Designing a nanobody against a Streptomyces beta/gamma crystallin 'Greek key' domain-containing protein

The target sequence, possibly one domain of the protein, is: MKNLRKALAVAVAAAALCTTFATPAHAGRGSFAYRVDGWFEVFEIHDPEDGRCYNTLLGEAHGPANHTDRVAVLHRGTDCHDGAIVTFVEPGQWAPDHFGSVRFLVR

The starting nanobody, numbered sequentially along its chain, is: QVQLVESGGGLVQAGGSLRLSCAASGITSSIISMAWYRQDPGKQRALVARILDNGIIKYDDSVKGRFTISRDNAKNTVHLQMNSLKPEDTAVYYCNAVDKRDWEAYWGQGTQVTVSS

A model of the two together, with the target as the first chain:
């Protein structure tokens, strides 16, 4: 009886925490997909937080497809350095470019 | 921190030309991108042309060869030369800038372009 009630309370608390943190107020919707040289898998960033820098695996990504509602900014190398912008990828578009990191514009 | 003012829109016959201008004011030293977007009724804004501070330019395929984007860095002004205009170019055109300090997109109020057949 007590263990079952504790288990139910934990499940309810976990569900409540998930719903309270499901979406930041300033985040995109959708997925940003890319490939990494030497890998067969497609990698995805879901519901990206505005302005946040996302590093790809070893800085060797290419061919991003932007299925989010945000403009994506591609950078060469990691950590989205200011001088390393490759291109912008509009919602619904893709690019042939290689990149190491990506951020998504605020708004 | 960045304010954008468009000018140069109007009514023109098909085959004609217009030159849109957008002047940026405020703190403009960190603008890394200026662009023109268009908006059709009931649709989201769509990129027409973008120019980066490193000189990279991108056009939407529908305007390549007809439109030219340019930037006067001394005046923080971007221009869109629109040649061989078609009725389907009719839209509200918005100036856009991206500031690397906050990675926020700034928008002008828009200017109407109407191309009559």
């Amino acid at each position: 009886m007590k263990n079952l009630r504790k288990a139910l309370a934990v499940a309810v608390a976990a569900a409540a925490l998930c719903t309270t943190f499901a979406t930041p107020a300033h985040a995109g919707r959708g997925s940003f997909a890319y490939r990494v040289d030497g890998w067969f898998e497609v990698f995805e960033i879901h519901d990206p937080e505005d302005g946040r820098c996302y590093n790809t695996l070893l800085g060797e990504a290419h061919g991003p497809a932007n299925h989010t509602d945000r403009v994506a900014v591609l950078h060469r190398g990691t950590d989205c350095h200011d001088g390393a912008i490759v291109t912008f990828v509009e919602p619904g578009q893709w690019a042939p470019d290689h990149f190491g990191s990506v951020r998504f514009l605020v708004r | 921190q960045v304010q954008l003012v468009e000018s140069g829109g109007g009514l023109v016959q098909a085959g004609g030309s217009l030159r849109l201008s957008c002047a940026a004011s405020g703190i403009t030293s960190s603008i890394i991108s200026m662009a023109w977007y268009r908006q059709d009724p009931g649709k989201q804004r769509a990129l027409v042309a973008r120019i980066l501070d490193n000189g990279i330019i991108k056009y939407d395929d529908s305007v390549k060869g007809r439109f030219t984007i340019s930037r006067d860095n001394a005046k923080n002004t971007v221009h869109l030369q629109m040649n061989s205009l078609k009725p389907e170019d009719t839209a509200v055109y918005y100036c856009n800038a991206v500031d690397k300090r906050d990675w926020e997109a700034y928008w002008g109020q828009g200017t109407q372009v109407t191309v009559s057949s």

All structures and binding outcomes here are computed predictions, not measurements.

1. What happens with arginine in place of the binder's Ile56, serine in place of Lys100 and arginine in place of Glu104? Predicted affinity increases, and this design becomes the current lead. In CDR2, Ile56 only grazes the target's Val86, whereas Arg56 hydrogen-bonds to that residue's backbone and forms a salt bridge with the target's Asp97. In CDR3, Ser100 gives up most of the lysine's contact with the target's Asp82, and Arg104 rests on the target's Val106 as the glutamate does. The new polar contacts may explain the gain, but no mutation can be credited alone.

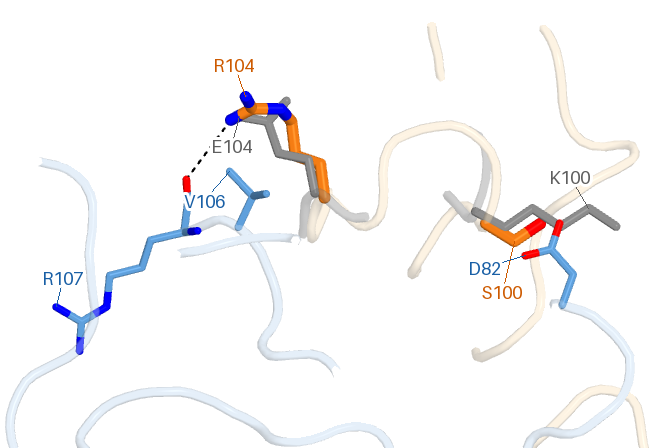
Arginine in place of Glu104 and serine in place of Lys100 near the target's Asp82, Val106 and Arg107, with old side chains gray, new ones orange and target residues blue. Only one of the repeated predictions is pictured each time, with dashes for its possible hydrogen bonds; the description keeps to bonds found in a majority of the models.

2. How does the binder fare with glutamate in place of Ala105 in CDR3? It is predicted to bind better, and the mutation is carried forward. The alanine hardly reaches the target's Val106, while the glutamate makes a backbone-to-backbone hydrogen bond with it and lies against the target's Leu105. Closer backbone pairing seems to outweigh the loss of the binder's Arg56 salt bridge and of Val98's contact with the target's Phe88.

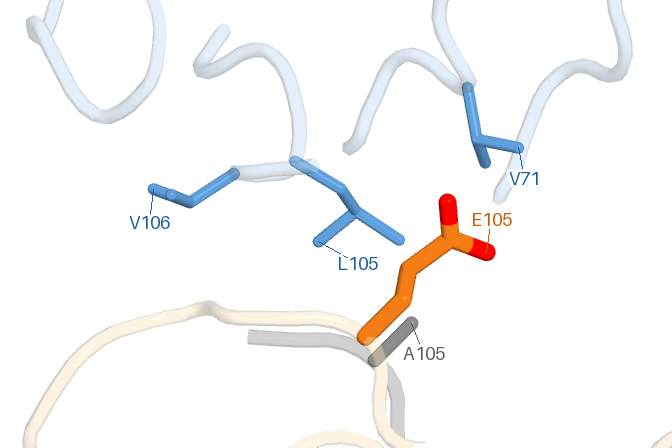
Glutamate in place of Ala105, with the target's Val71, Leu105 and Val106.

3. Does leucine in place of Ile32 in CDR1 make a difference? It is predicted to be harmless but no help, so the current lead stays. Isoleucine touches the target's Ile85 and Phe88, and leucine only Ile85, while the binder's Trp103 gains contact with the target's Leu105. Exact shape appears to matter little here.

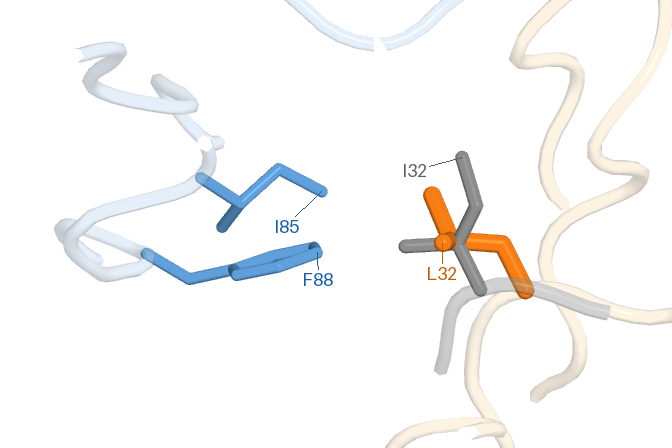
Leucine in place of Ile32, with the target's Ile85 and Phe88.

4. What about tryptophan in place of the binder's Glu105? This is predicted to be very damaging. Glutamate sits against the target's Leu105 and pairs with the Val106 backbone, but tryptophan yields no reliable model of the complex. Since alanine and glutamate both fit, the rigid double ring may be too bulky.

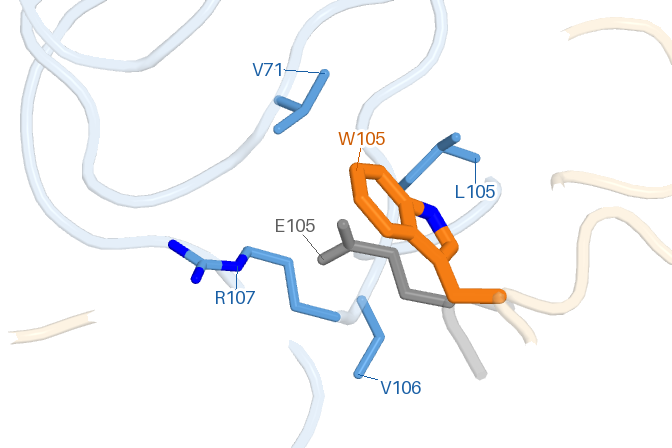
Tryptophan in place of Glu105, with the target's Val71, Leu105, Val106 and Arg107.

5. Next door in CDR3, what does proline in place of Arg104 do? Predicted affinity decreases sharply. The arginine lies on the target's Val106 and hydrogen-bonds to the backbone of its Arg107. Proline loses that bond and only brushes Val106, although the binder's Trp103 picks up the target's Leu105. Proline's ring restricts the backbone, which probably suits this closely paired stretch poorly.

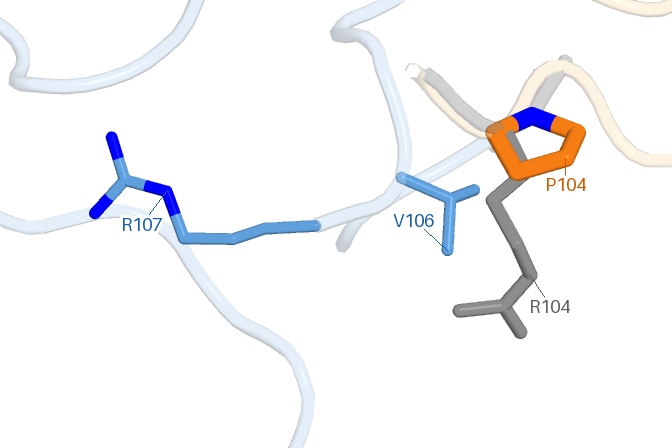
Proline in place of Arg104, with the target's Val106 and Arg107.

6. And leucine in place of the same Arg104? It is predicted to be tolerated, without displacing the current lead. Leucine keeps the packing on the target's Val106, though the bond to Arg107 goes, as does the binder's Glu105 backbone bond. In possible compensation, the binder's Asn54 bonds to the target's Ile85 backbone, and Arg56 reaches the target's Thr87 and Asp97. Covering Val106 seems to matter more at position 104 than positive charge.

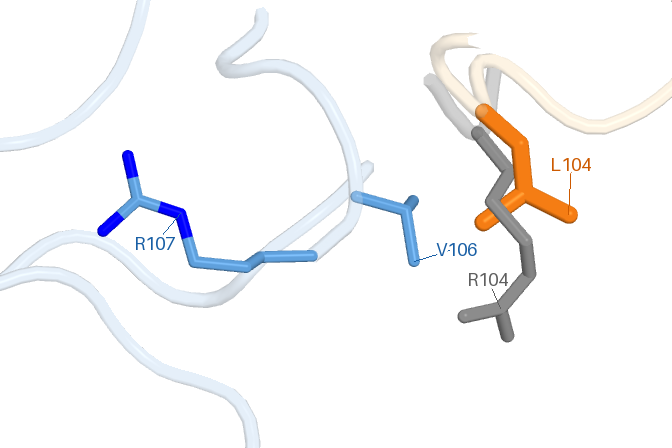
Leucine in place of Arg104, with the target's Val106 and Arg107.

7. How does phenylalanine in place of Leu52 in CDR2 compare? Predicted affinity is about the same, and leucine stays. Both side chains rest on the target's Phe88. The binder also gains a hydrogen bond from Lys58 to the Phe88 backbone, along with packing by Val98 and Trp103, yet these additions bring no clear benefit.

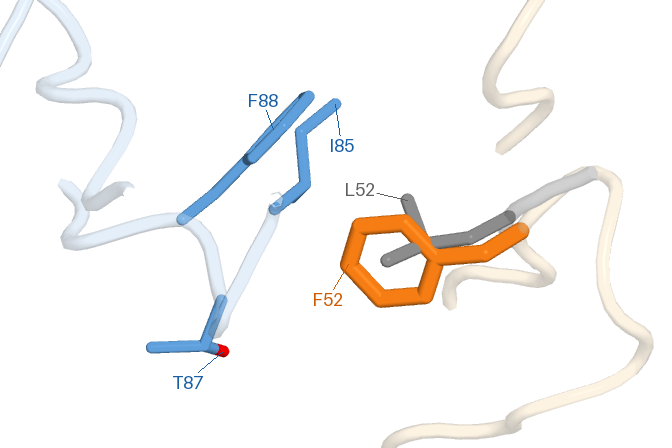
Phenylalanine in place of Leu52, with the target's Ile85, Thr87 and Phe88.

8. What follows from proline in place of the binder's Ser33, tyrosine in place of Arg56 and glutamate in place of Val98? The combination is expected to hurt badly. In the current lead, these positions meet the target's Phe88, Val86 backbone and Leu105, respectively, but the mutant cannot be placed with confidence. A stiffened CDR1, a lost hydrogen bond or a charge against a nonpolar surface could each contribute.

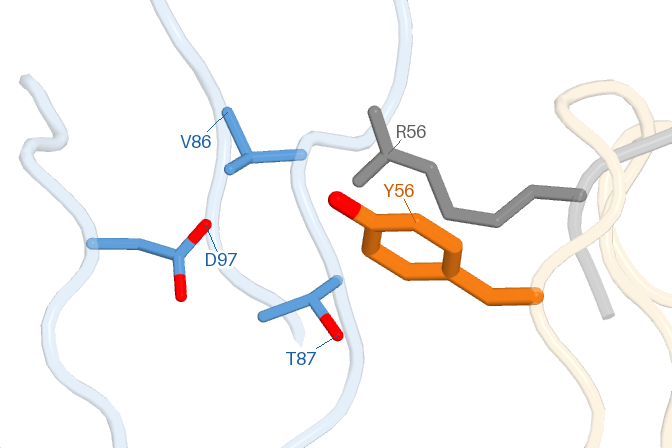
Tyrosine in place of Arg56, with the target's Val86, Thr87 and Asp97.

9. What of lysine in place of the binder's Arg50, serine in place of Arg104 and proline in place of Glu105? This design is predicted to bind far worse. Arg50, in CDR2, normally lies on the target's Phe88 and forms a salt bridge with its Glu90, while the other two residues hold the target's Leu105 to Arg107. No dependable arrangement emerges after the changes. Proline cannot donate a backbone hydrogen bond, making it a suspect, but its effect is not isolated.

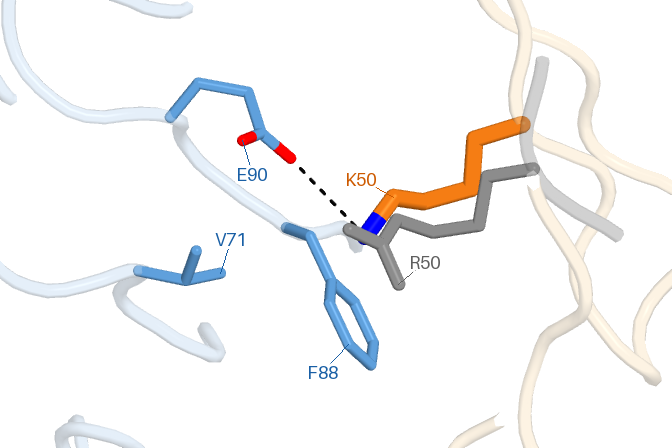
Lysine in place of Arg50, with the target's Val71, Phe88 and Glu90.

10. Where do methionine in place of the binder's Arg56, aspartate in place of Ser100 and serine in place of Trp103 take the design? Together they are predicted to be very harmful. Methionine loses the hydrogen bond to the target's Val86, and aspartate brings negative charge close to the target's Asp82. Ser103 keeps the backbone bond to the target's Val106 but loses tryptophan's broad contact with the target's Val73, His75, Ile85 and Arg103. Uncovering that patch is probably costly, though all three mutations may share the blame.

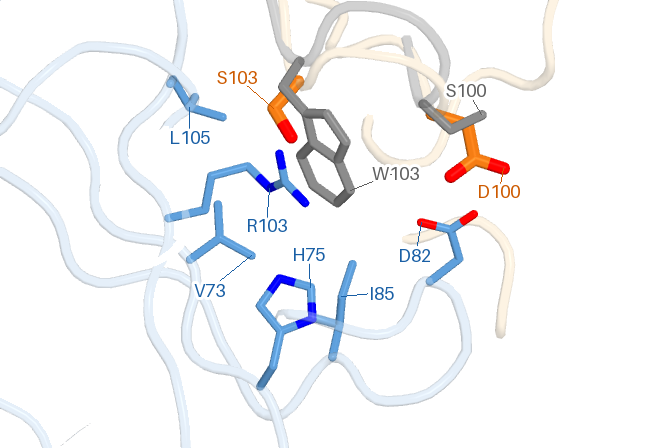
Serine in place of Trp103 and aspartate in place of Ser100, with the target's Val73, His75, Asp82, Ile85, Arg103 and Leu105.

11. What is the effect of glutamine in place of Val98 in CDR3? Predicted affinity decreases steeply. Valine sits against the target's Leu105, and with glutamine the complex has no trustworthy model. A longer, polar side chain seems ill suited to this nonpolar spot, which would also fit the result with glutamate in design 8.

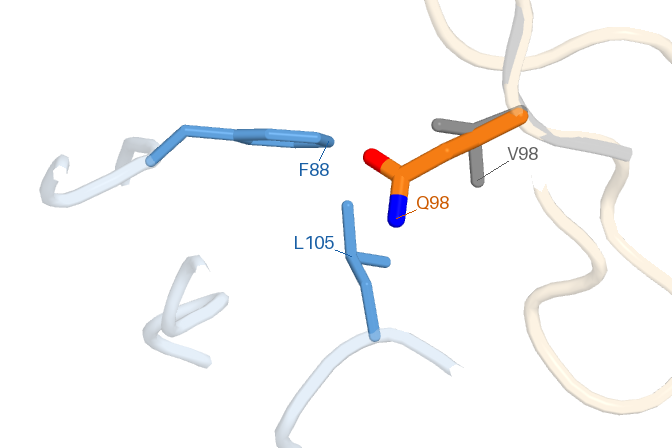
Glutamine in place of Val98, laid onto the earlier design's pose, with the target's Phe88 and Leu105.

12. How does aspartate in place of Asn54 in CDR2 turn out? It is predicted to be advantageous, and this design becomes the current lead. Asparagine skims the target's Ile85, while aspartate makes no lasting contact with the target. The binder's Trp103 gains the target's Leu105, but that also happens in designs that do not improve, so the contacts leave this gain unexplained.

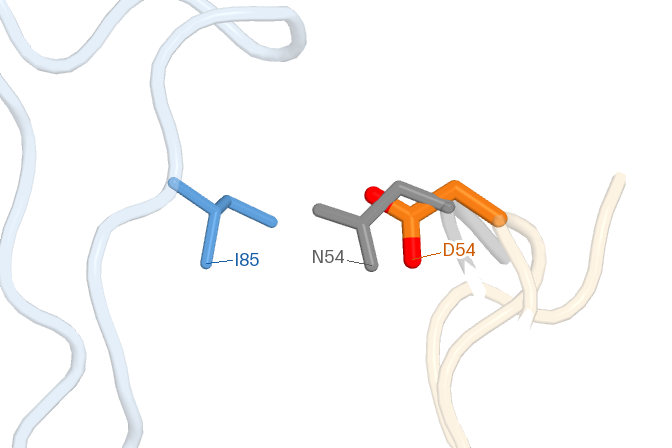
Aspartate in place of Asn54, with the target's Ile85.

13. Does isoleucine in place of the binder's Leu52 change anything? The mutation is predicted to be tolerated, with no gain, and is not kept. Isoleucine covers the target's Phe88 as leucine does, although the binder's Ile32 loses the target's Ile85. Taken with design 7, this suggests that position 52 accepts nonpolar side chains of several shapes.

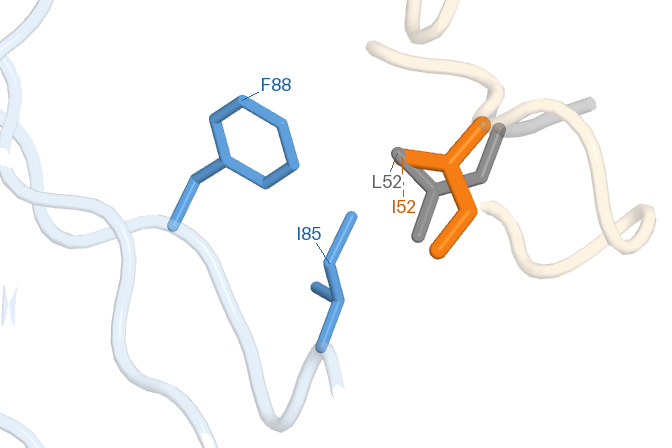
Isoleucine in place of Leu52, with the target's Ile85 and Phe88.

14. What about asparagine in place of Asp102 in CDR3? It is expected neither to help nor to hurt, so aspartate remains. Either residue has only marginal contact with the target's Val106, which may be why the charge matters so little.

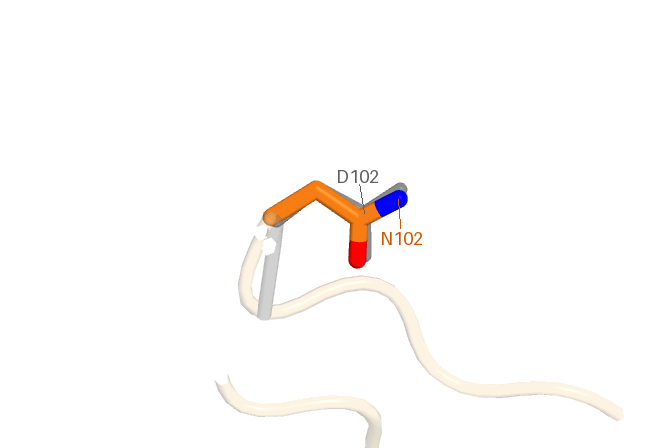
Asparagine in place of Asp102, with no target residue close enough to be drawn.

15. How does the design respond to leucine in place of Ser33 in CDR1? It is predicted to bind worse. Leucine touches the target's Phe88 just as serine does, but the binder's Ile32 loses the target's Ile85, and the salt bridge between the binder's Arg50 and the target's Glu90 breaks. The larger side chain may push its neighbors out of position.

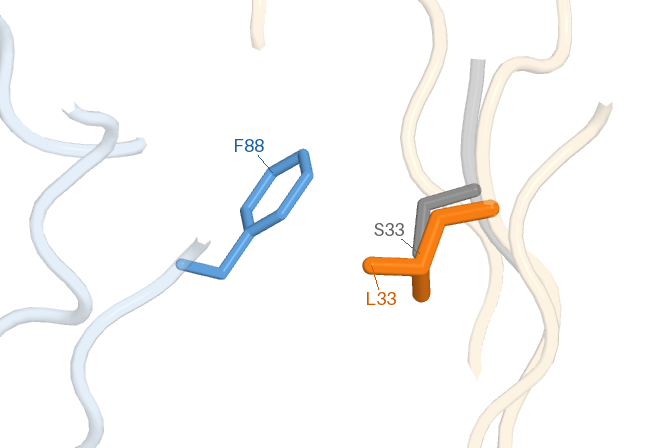
Leucine in place of Ser33, with the target's Phe88.

16. What comes of valine in place of the binder's Ile32, glycine in place of Ser33 and lysine in place of Arg50? The set is predicted to be highly damaging. Valine still meets the target's Ile85, and lysine preserves the contacts with the target's Phe88 and Glu90. Glycine, however, loses Phe88, and although the binder's Val98 gains it, Glu105 loses its backbone bond to the target's Val106. Glycine may leave a gap or loosen CDR1, but the cause cannot be pinned on one mutation.

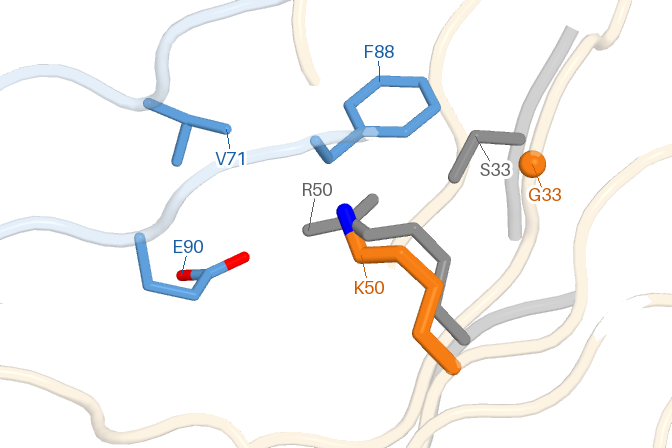
Lysine in place of Arg50 and glycine in place of Ser33, with the target's Val71, Phe88 and Glu90.

The best design overall is design 12, which carries Asp54, Arg56, Ser100, Arg104 and Glu105. It has a confidently modelled interface and is predicted to bind far better than the starting nanobody.

Its sequence is: QVQLVESGGGLVQAGGSLRLSCAASGITSSIISMAWYRQDPGKQRALVARILDDGRIKYDDSVKGRFTISRDNAKNTVHLQMNSLKPEDTAVYYCNAVDSRDWREYWGQGTQVTVSS

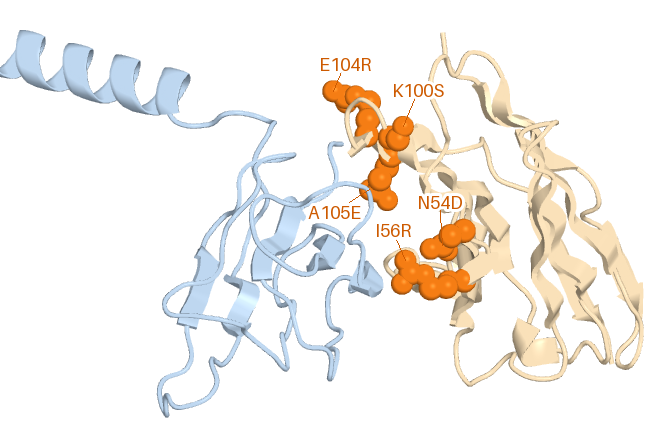
The whole final complex, with the target pale blue, the binder pale orange and the side chains that differ from the start as orange spheres.

The predictions favor a CDR3 that runs along the target's Leu105 to Arg107, pairing with the Val106 backbone through binder positions 103 and 105. They favor tryptophan at 103 to cover the patch around the target's Val73, His75 and Ile85, and compact, nonpolar valine at 98 against the target's Leu105. At binder position 104, arginine or leucine can cover the target's Val106, and at 105 glutamate does best of the residues tried.

Around the target's Phe88, the predictions favor small serine at binder position 33 and a nonpolar side chain at 52, with isoleucine or leucine at 32 against the target's Ile85. The best design holds the target's Glu90 with Arg50 and the framework residues Tyr37 and Leu47, and bonds to the backbone of the target's Ile85 and Val86 with Arg56. Aspartate is favored at binder position 54, for unclear reasons.

In the binder, the predictions argue against proline at 104, tryptophan at 105, glutamine at 98 and leucine at 33. On the weaker evidence of combined mutations, they also discourage shrinking Trp103, putting glycine or proline at 33 or proline at 105, and placing negative charge beside the target's Asp82.